Target, a YlbF family regulator from Oscillospiraceae (possibly one domain of it): MADLMEMAKQLGKELQKDERYLAFQKATLDNDNDTELQTLIADFNQKRLDLSNAEDSGEEDTDRLAALNDSVQETYSKIMSRQSMIDYQAARARFEQLLDGINRVIAMSAAGQDPDSYDPNAIAGGCSGNCSGCAGCC
Starting binder, a nanobody (VHH): DVQLVESGGGLVQPGGSLRLSCAASESIFVLDSMAWYRQGPGEQRELVAVISVFGKTTYADSVKGRFTISRDNAKNMVYLLMSNLRPEDTAVYYCNRLFGIPWGQGTQVTVSS

Structure prediction before any mutation:
């Protein structure tokens, strides 16, 4: 009989060797070392704080609130259009998909279903139509 | 979405230490950069520390050498260890994902003799 905790540790070791993990790790490093991106992120956070402070103080000048909101959105767009952020988001998405797949196989098995029936192309949120007591599944 | 709850604040004397905690409701937290912010009396909220997904840290100049951000992804926790506290560190402290929008209630830190 297999030791489930030893299998889980081995899965973790194999995760760290997977090309998706390694790509995410590299993309994270590249993102962290992109000083121009980090400057943009600092600017975004300051502008988000400025907007939050104006809203909390009950700012009544709607043109000023709109200008602050536009400035936040503009900086966000600059961040998301930088190549290092694009690469980071893509690598994150690929690795997240792997983690989600592993979690689904475990969840299927815990519910008594056949783990070999796992379909990686299944539609996200594949809750079947019985939503009694299950908000948001359908 | 992800709910974040700050704790560990309190009243402390100058030169003292506190450890703040940030608990997340979901394990997806492990794939996000996390940050601590603070807002002093009558001041704007400011960024204090950032920790990236794989552990790179950055700090505001005012706290470098005194504060340490860390994360425990197995527990979905982020921490801020504050040492050698000064009266100007008095603030409500907030944690958030680096691009997170809604703020929690925060945790009050008061440095006073």
């Amino acid at each position: 009989m297999a030791d489930l905790m030893e299998m889980a540790k081995q899965l973790g070791k194999e995760l760290q060797k997977d090309e998706r993990y390694l790509a995410f790790q590299k993309a994270t490093l590249d993102n962290d070392n992109d000083t121009e991106l980090q400057t943009l992120i600092a600017d975004f956070n300051q502008k988000r704080l400025d907007l939050s402070n104006a809203e909390d103080s009950g700012e009544e000048d709607t043109d000023r609130l709109a200008a602050l909101n536009d400035s936040v959105q503009e900086t966000y767009s600059k961040i998301m259009s930088r190549q290092s952020m694009i690469d980071y988001q893509a690598a994150r998405a690929r690795f997240e998909q792997l983690l989600d797949g592993i979690n689904r196989v475990i969840a299927m098995s815990a519910a008594g279903q056949d783990p070999d029936s796992y379909d990686p192309n299944a539609i996200a949120g594949g809750c079947s139509g019985n939503c009694s007591g299950c908000a948001g599944c359908c | 979405d992800v709910q974040l709850v700050e704790s560990g604040g309190g009243l402390v004397q100058p030169g003292g230490s506190l450890r703040l905690s940030c608990a997340a409701s979901e394990s997806i937290f492990v794939l996000d950069s996390m940050a601590w912010y603070r807002q002093g009396p009558g001041e704007q909220r400011e960024l204090v520390a950032v920790i990236s997904v794989f552990g790179k840290t950055t700090y505001a100049d005012s706290v470098k050498g005194r504060f340490t951000i860390s994360r425990d992804n197995a527990k979905n926790m982020v921490y801020l260890l504050m040492s050698n506290l000064r009266p100007e560190d008095t603030a409500v402290y907030y944690c958030n994902r680096l691009f997170g929008i809604p703020w929690g209630q925060g945790t009050q830190v008061t440095v006073s003799s």

Residues are numbered sequentially along each chain as shown. The structures and the binding outcomes below are all estimates from a prediction model, plausible but never checked by measurement.

The modelled site lay on helices of the target and mixed greasy and charged surface. The target's I41, F44, I79 and M85 formed a hydrophobic patch that met the binder's CDR3, mainly through F99, with L98 against I41. The target's F24 and F95 formed a second greasy area, covered by L31 of CDR1 and by V53 and F54 of CDR2. Polar groups ran between and around these patches. The binder's D32 paired with the target's R92, its R45 with the target's D56, and the backbone of its CDR3 made hydrogen bonds to the target's R48. Each design below was compared with the incumbent, the best design up to that point.

## Design 1: N96S, F99L, P102A

Three CDR3 residues of the starting binder changed together. N96 made only slight contact with the target's R48, F99 lay against the target's I41, F44, I79 and M85, and P102 touched nothing consistently. The design came out ahead in the prediction and became the incumbent, so S96, L99 and A102 were carried forward. S96 now hydrogen-bonded to R48, as did the backbone of A102, while L99 kept I41, F44 and I79 but gave up M85. The added polar contacts to R48 probably helped, though the three edits cannot be separated.

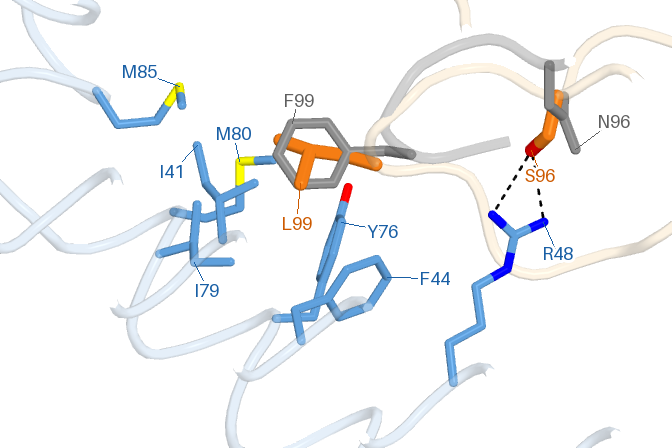
Close-up of N96S and F99L, with the old side chains in gray, the new ones in orange and the target's residues, including I41, F44, R48 and I79, in blue. Here and below, any dashes link polar atoms that lie close in one sampled model; the discussion ignores those that don't recur across predictions.

## Design 2: V53P

V53, in CDR2, rested against the target's F24. Replacing it with proline came out level with the incumbent, which stayed in place. P53 still covered F24 and also reached the target's T28. Both side chains are small and nonpolar, which likely explains why the exchange mattered so little.

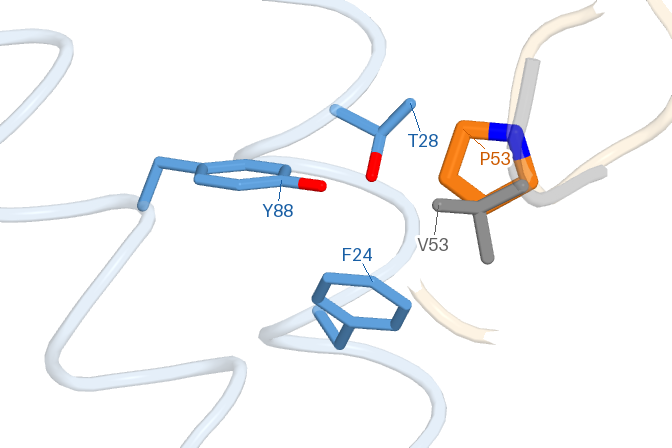
Close-up of V53P near the target's F24, T28 and Y88.

## Design 3: D32R

This edit reversed a charge in CDR1, where D32 formed a salt bridge with the target's R92. In the prediction the design came out level, and the incumbent was kept. R32 sat close to R92 despite the like charge, but it also formed a salt bridge with the target's E96. One ionic pair was traded for another, a plausible reason for the even result.

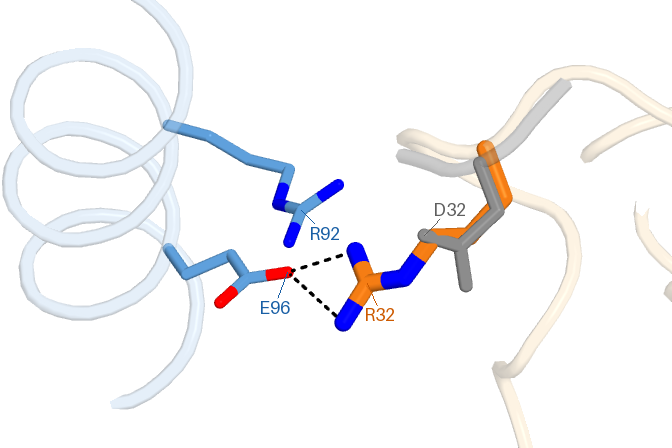
Close-up of D32R beside the target's R92 and E96.

## Design 4: S33T, K56R

S33, in CDR1, had no consistent contact with the target, and K56, in CDR2, only grazed the target's D32. With both edits the design came out level, so neither was carried forward. T33 still had no consistent partner, while R56 formed a salt bridge with the target's D32. Lysine and arginine carry the same positive charge, so the second edit may have changed little of substance.

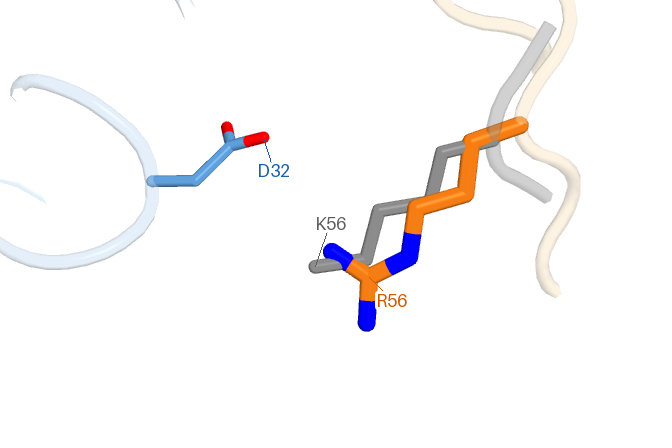
Close-up of K56R near the target's D32.

## Design 5: V53P, K56R

Here the proline at position 53, where V53 covered the target's F24, was joined by arginine in place of K56, which lightly touched the target's D32. Once more the prediction put the design level with the incumbent, which stood. P53 covered F24 and T28, and R56 made no more of D32 than the lysine had. Both edits preserved the character of the side chain, nonpolar in one case and positive in the other, which fits the lack of change.

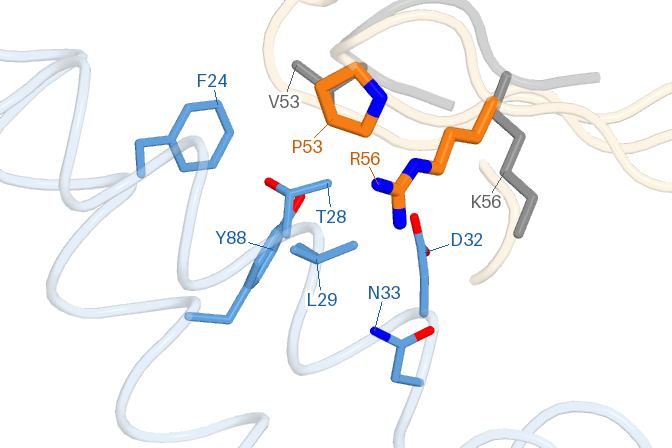
Close-up of V53P and K56R, with the target's F24, T28, L29, D32, N33 and Y88.

## Design 6: L31F, G100L, I101V

L31 lay against the target's F24, R92, F95 and E96, and its backbone hydrogen-bonded to the target's Y88. G100 made a backbone hydrogen bond to R48. I101 did the same and also leaned on F44. The design with all three edits came out behind, leaving the incumbent unchanged. Yet the contacts were almost all preserved, with F31 even adding the target's L99. They do not explain the result, and it cannot be assigned to any one edit.

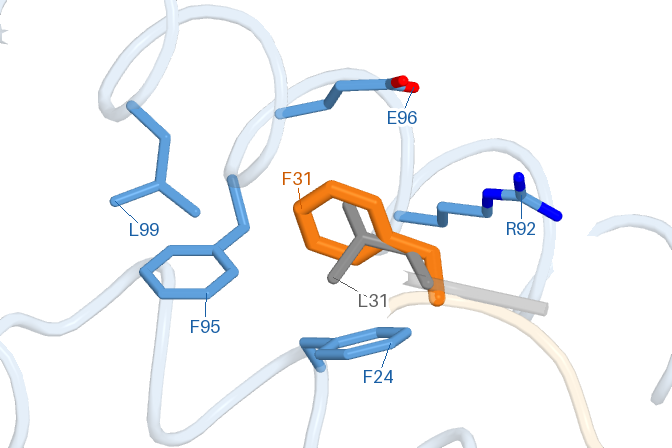
Close-up of L31F, with the target's F24, R92, F95, E96 and L99.

## Design 7: L99F, I101Q

In the incumbent, L99 filled the patch made by the target's I41, F44 and I79, while I101 touched F44 and made a backbone hydrogen bond to R48. Changing both put the design well behind in the prediction, and the incumbent stayed. F99 kept the whole patch and regained M85, but Q101 lost F44 and was left with a faint contact to R48. A polar glutamine in place of a greasy isoleucine is the likelier cost, although the phenylalanine was not tested apart from it.

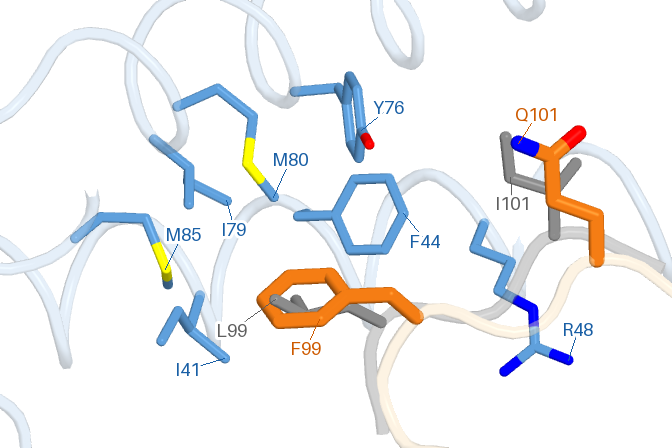
Close-up of L99F and I101Q, with the target's I41, F44, R48, Y76, I79, M80 and M85.

## Design 8: S52G

The binder's S52, in CDR2, had no consistent contact with the target. Cut back to glycine, it gave a design that came out ahead in the prediction, and G52 was carried forward in the new incumbent. G52 touched nothing either. Elsewhere, the binder's R45 gained a hydrogen bond to the target's own S52, W103 lost its bond to that same residue, and I101 moved off F44. These small exchanges do not account for the gain. Glycine's greater backbone flexibility may have let the loop settle better, but that is only a guess.

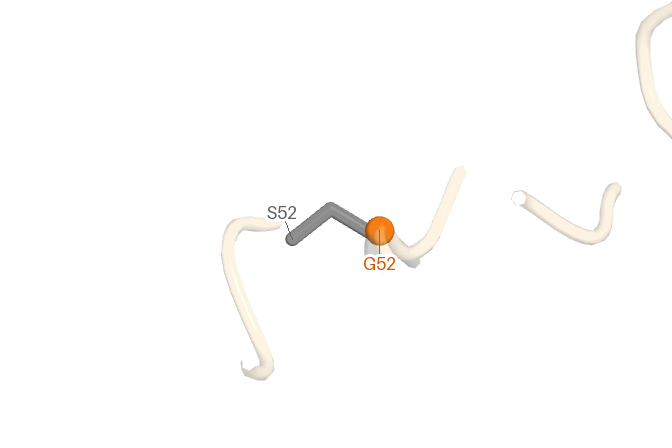
Close-up of S52G in the binder, with no target residue near enough to be drawn.

## Design 9: D32R

The charge reversal was repeated in the new incumbent, where D32 still paired with the target's R92. It came out level again, and the incumbent kept its aspartate. R32 once more lay against R92 and formed a salt bridge with E96, while a few hydrogen bonds elsewhere were lost, including one from the backbone of L31 to R92. As before, the new ionic pair probably made up for the old one.

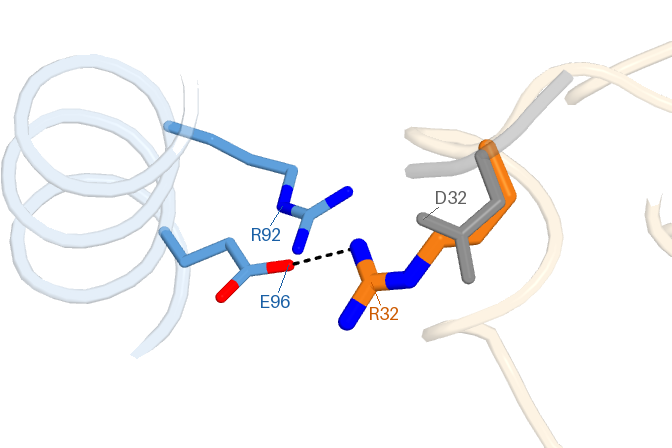
Close-up of D32R in the later incumbent, beside the target's R92 and E96.

## Design 10: S96W, I101Q

S96 hydrogen-bonded to the target's R48, and I101 now reached R48 only through its backbone. The two edits together left the design well behind the incumbent, which did not change. W96 lay against R48 without the hydrogen bond, and Q101 brushed R48 and Q73 while losing its backbone bond. Tryptophan is far larger than serine and cannot replace its small hydroxyl group, which may have contributed, but the glutamine may have cost as much.

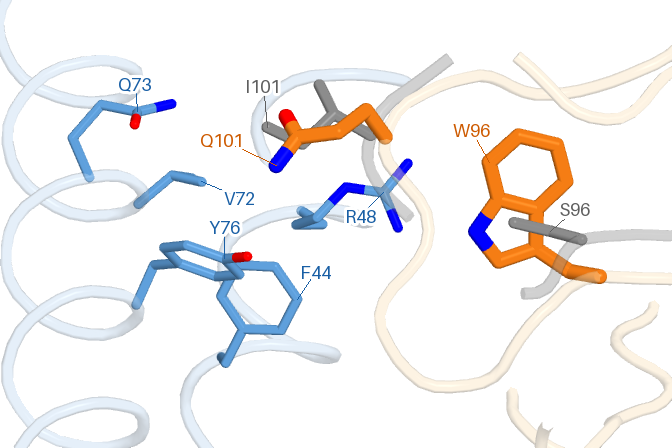
Close-up of S96W and I101Q, with the target's F44, R48, V72, Q73 and Y76.

## Design 11: F54Y, L98F, L99W

F54 covered the target's Y21, F24, Q25 and T28. L98 touched I41 and made a backbone hydrogen bond to N45, and L99 filled the patch of I41, F44 and I79. With larger or more polar aromatics at all three positions, the design came out well behind, and the incumbent was retained. Y54 lost Y21. F98 and W99 made more contacts than the leucines, W99 extending to M80 and M85, but the hydrogen bond from S96 to R48 disappeared. The added bulk may have disturbed the neighboring loop, though no single edit can be blamed.

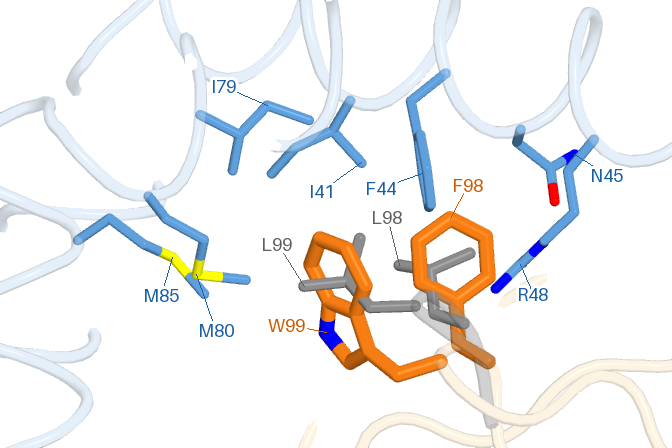
Close-up of L98F and L99W, with the target's I41, F44, N45, R48, I79, M80 and M85.

## Design 12: V30Y, L99M, A102W

V30 had no consistent target contact, L99 sat on I41, F44 and I79, and A102 made a backbone hydrogen bond to R48. Together the edits brought the design out behind, and none was carried forward. Y30 found the target's L99, M99 kept its patch and added Y76, and W102 kept its backbone bond. Against those gains, hydrogen bonds from Q39, R45 and the backbone of I101 were lost. That loss of polar contacts may be why the extra greasy contact did not pay.

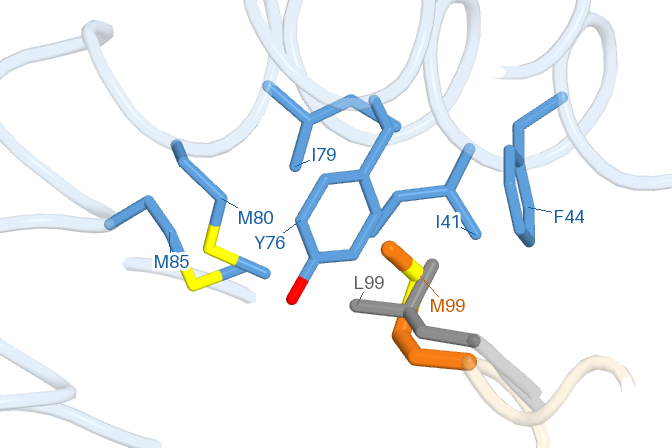
Close-up of L99M, with the target's I41, F44, Y76, I79, M80 and M85.

## Design 13: V53P, K56R

This pair returned in the incumbent carrying G52, where V53 still covered F24 and K56 still made only light contact with the target's D32. The design came out level, and the incumbent held. P53 again touched F24 and T28, and this time R56 formed a salt bridge with D32. A salt bridge at the exposed edge of a site often adds little, which may be the case here.

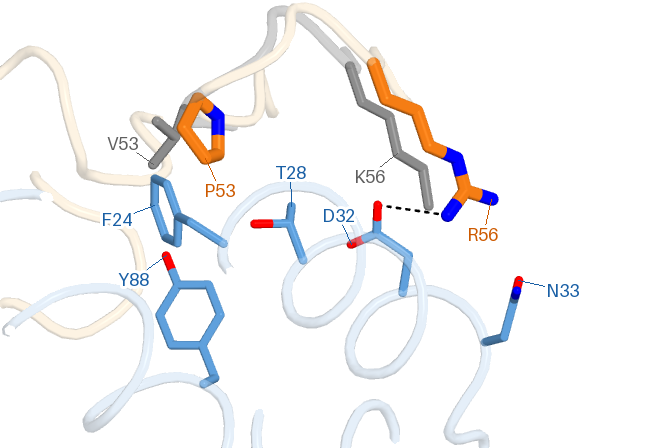
Close-up of V53P and K56R, with the target's F24, T28, D32, N33 and Y88.

## Design 14: D32S, S96N, A102P

D32 held its salt bridge to the target's R92, S96 its hydrogen bond to R48, and A102 its backbone hydrogen bond to R48. Changing all three put the design behind in the prediction, so the incumbent remained. S32 kept only a neutral hydrogen bond to R92, N96 hardly met R48, and P102 made no consistent contact. Lost polar contacts at all three positions probably added up, with no way to weigh them individually.

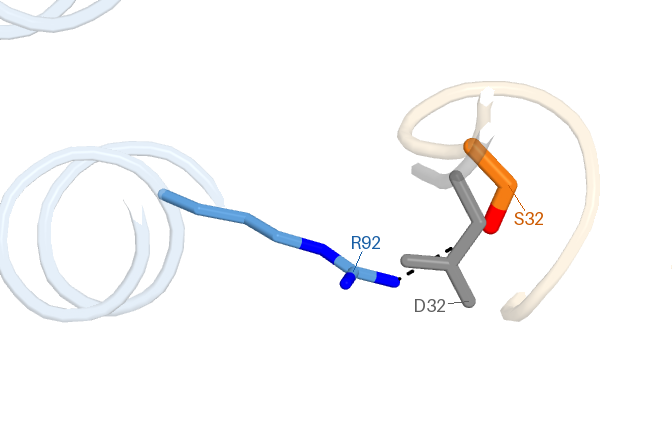
Close-up of D32S beside the target's R92.

## Design 15: I28A, S96T, L98Y

I28 had no consistent partner, S96 hydrogen-bonded to R48, and L98 touched I41 while its backbone bonded to N45. The design came out behind, and the incumbent stayed as it was. A28 merely brushed R92. T96 kept the hydrogen bond and added contact with R48, so position 96 looked intact. Y98 still covered I41 and N45 but lost the backbone bond. Tyrosine is bulkier and more polar than leucine, a possible reason for the setback.

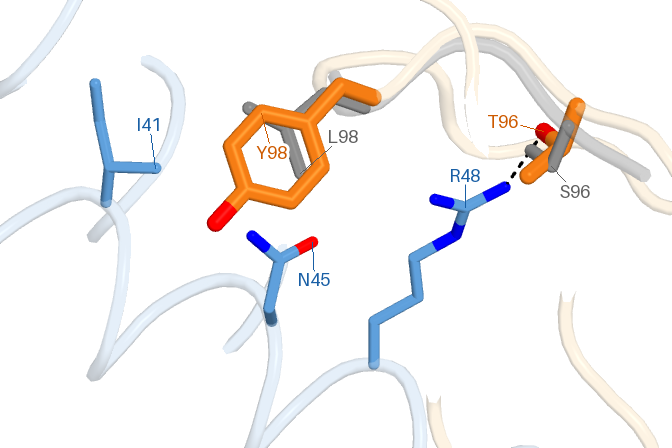
Close-up of S96T and L98Y, with the target's I41, N45 and R48.

## Design 16: S96E

Only S96 changed here, the residue hydrogen-bonded to the target's R48. With glutamate in its place the design came out behind, and serine was kept. Opposite charges should attract, yet E96 scarcely touched R48 and formed no salt bridge, and the backbone bond from I101 to R48 was lost too. The larger acid probably fitted less well than the small hydroxyl side chain.

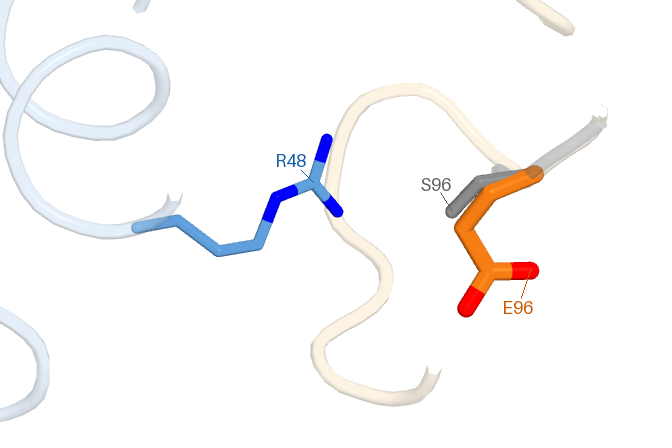
Close-up of S96E near the target's R48.

## Design 17: S33T, I101F

S33 had no consistent contact, and I101 met the target only through its backbone hydrogen bond to R48. This design came out ahead in the prediction and became the incumbent, carrying T33 and F101 forward. T33 still touched nothing consistently, whereas F101 lay against F44, V72, Q73 and Y76. A large aromatic side chain covering more greasy surface is the likely reason, although the edits were not tested apart.

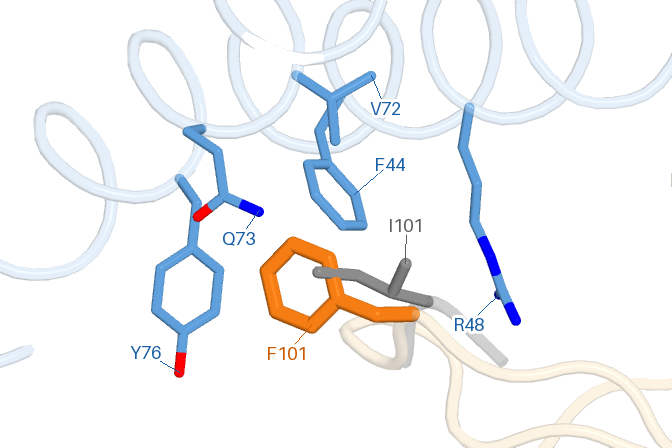
Close-up of I101F, with the target's F44, R48, V72, Q73 and Y76.

## Design 18: L98I, L99A

L98 touched I41 and made a backbone hydrogen bond to N45, while L99 filled the patch of I41, F44 and I79. Changing both left the design well behind, and the incumbent kept its two leucines. I98 retained the backbone bond but lost I41, and A99 only skimmed F44 and Y76. Alanine is probably too small to fill the patch, with the isoleucine perhaps adding to the loss.

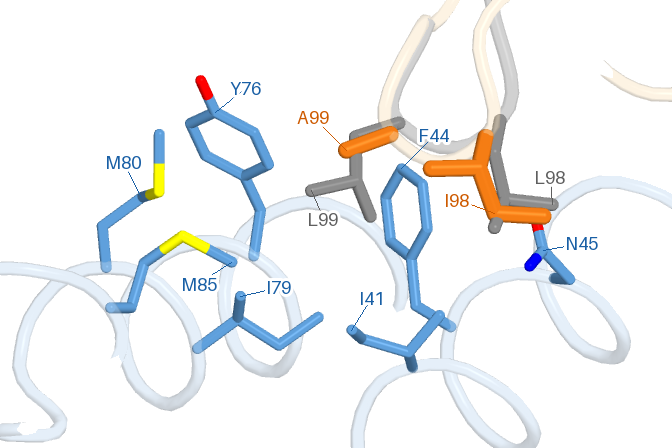
Close-up of L98I and L99A, with the target's I41, F44, N45, Y76, I79, M80 and M85.

## The overall best

The incumbent from design 17 was the best overall, far ahead of the starting binder in the prediction, and the model was confident in its interface. It carried S33T, S52G, N96S, F99L, I101F and P102A: DVQLVESGGGLVQPGGSLRLSCAASESIFVLDTMAWYRQGPGEQRELVAVIGVFGKTTYADSVKGRFTISRDNAKNMVYLLMSNLRPEDTAVYYCSRLLGFAWGQGTQVTVSS

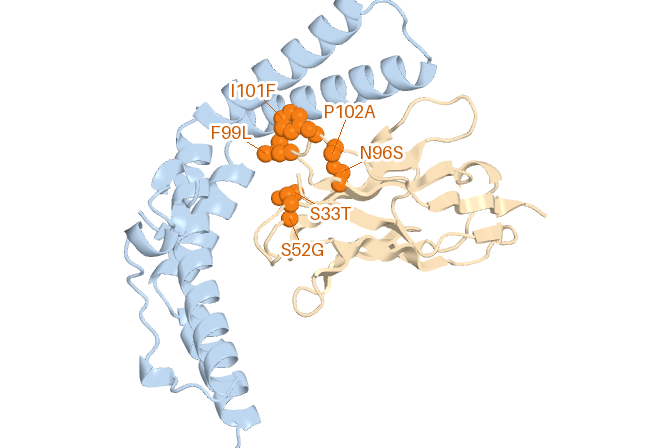
The whole complex, with the target in pale blue, the binder in pale orange and the side chains that differ from the start as orange spheres.

## What this target wants from a binder

The predictions favor a CDR3 that is greasy at its center and small and polar beside it. Position 99 carries the patch of I41, F44 and I79, and leucine suited it best. Alanine is likely too small, while phenylalanine, methionine and tryptophan kept the patch but appeared in designs that fell behind. Position 98 favors leucine against I41, since phenylalanine, tyrosine and isoleucine all fell behind. All of these edits came with others, so the lessons are tentative.

Position 101 favors a large hydrophobic side chain, with phenylalanine reaching F44, V72 and Y76. Glutamine is best avoided, as both designs that carried it came out well behind. Position 96 favors serine, small enough to hydrogen-bond to R48. Glutamate fell behind on its own, and asparagine, threonine and tryptophan did so in company. Alanine at 102 kept a backbone bond to R48 that proline lacked.

Around this core, L31 and F54 cover the greasy area near F24, and R45 pairs with the target's D56. Position 32 accepted either charge, because the target offers both R92 and E96. Valine or proline served equally at 53, and lysine or arginine at 56. Glycine at 52 helped on its own without touching the target, a reminder that contacts do not explain every predicted gain.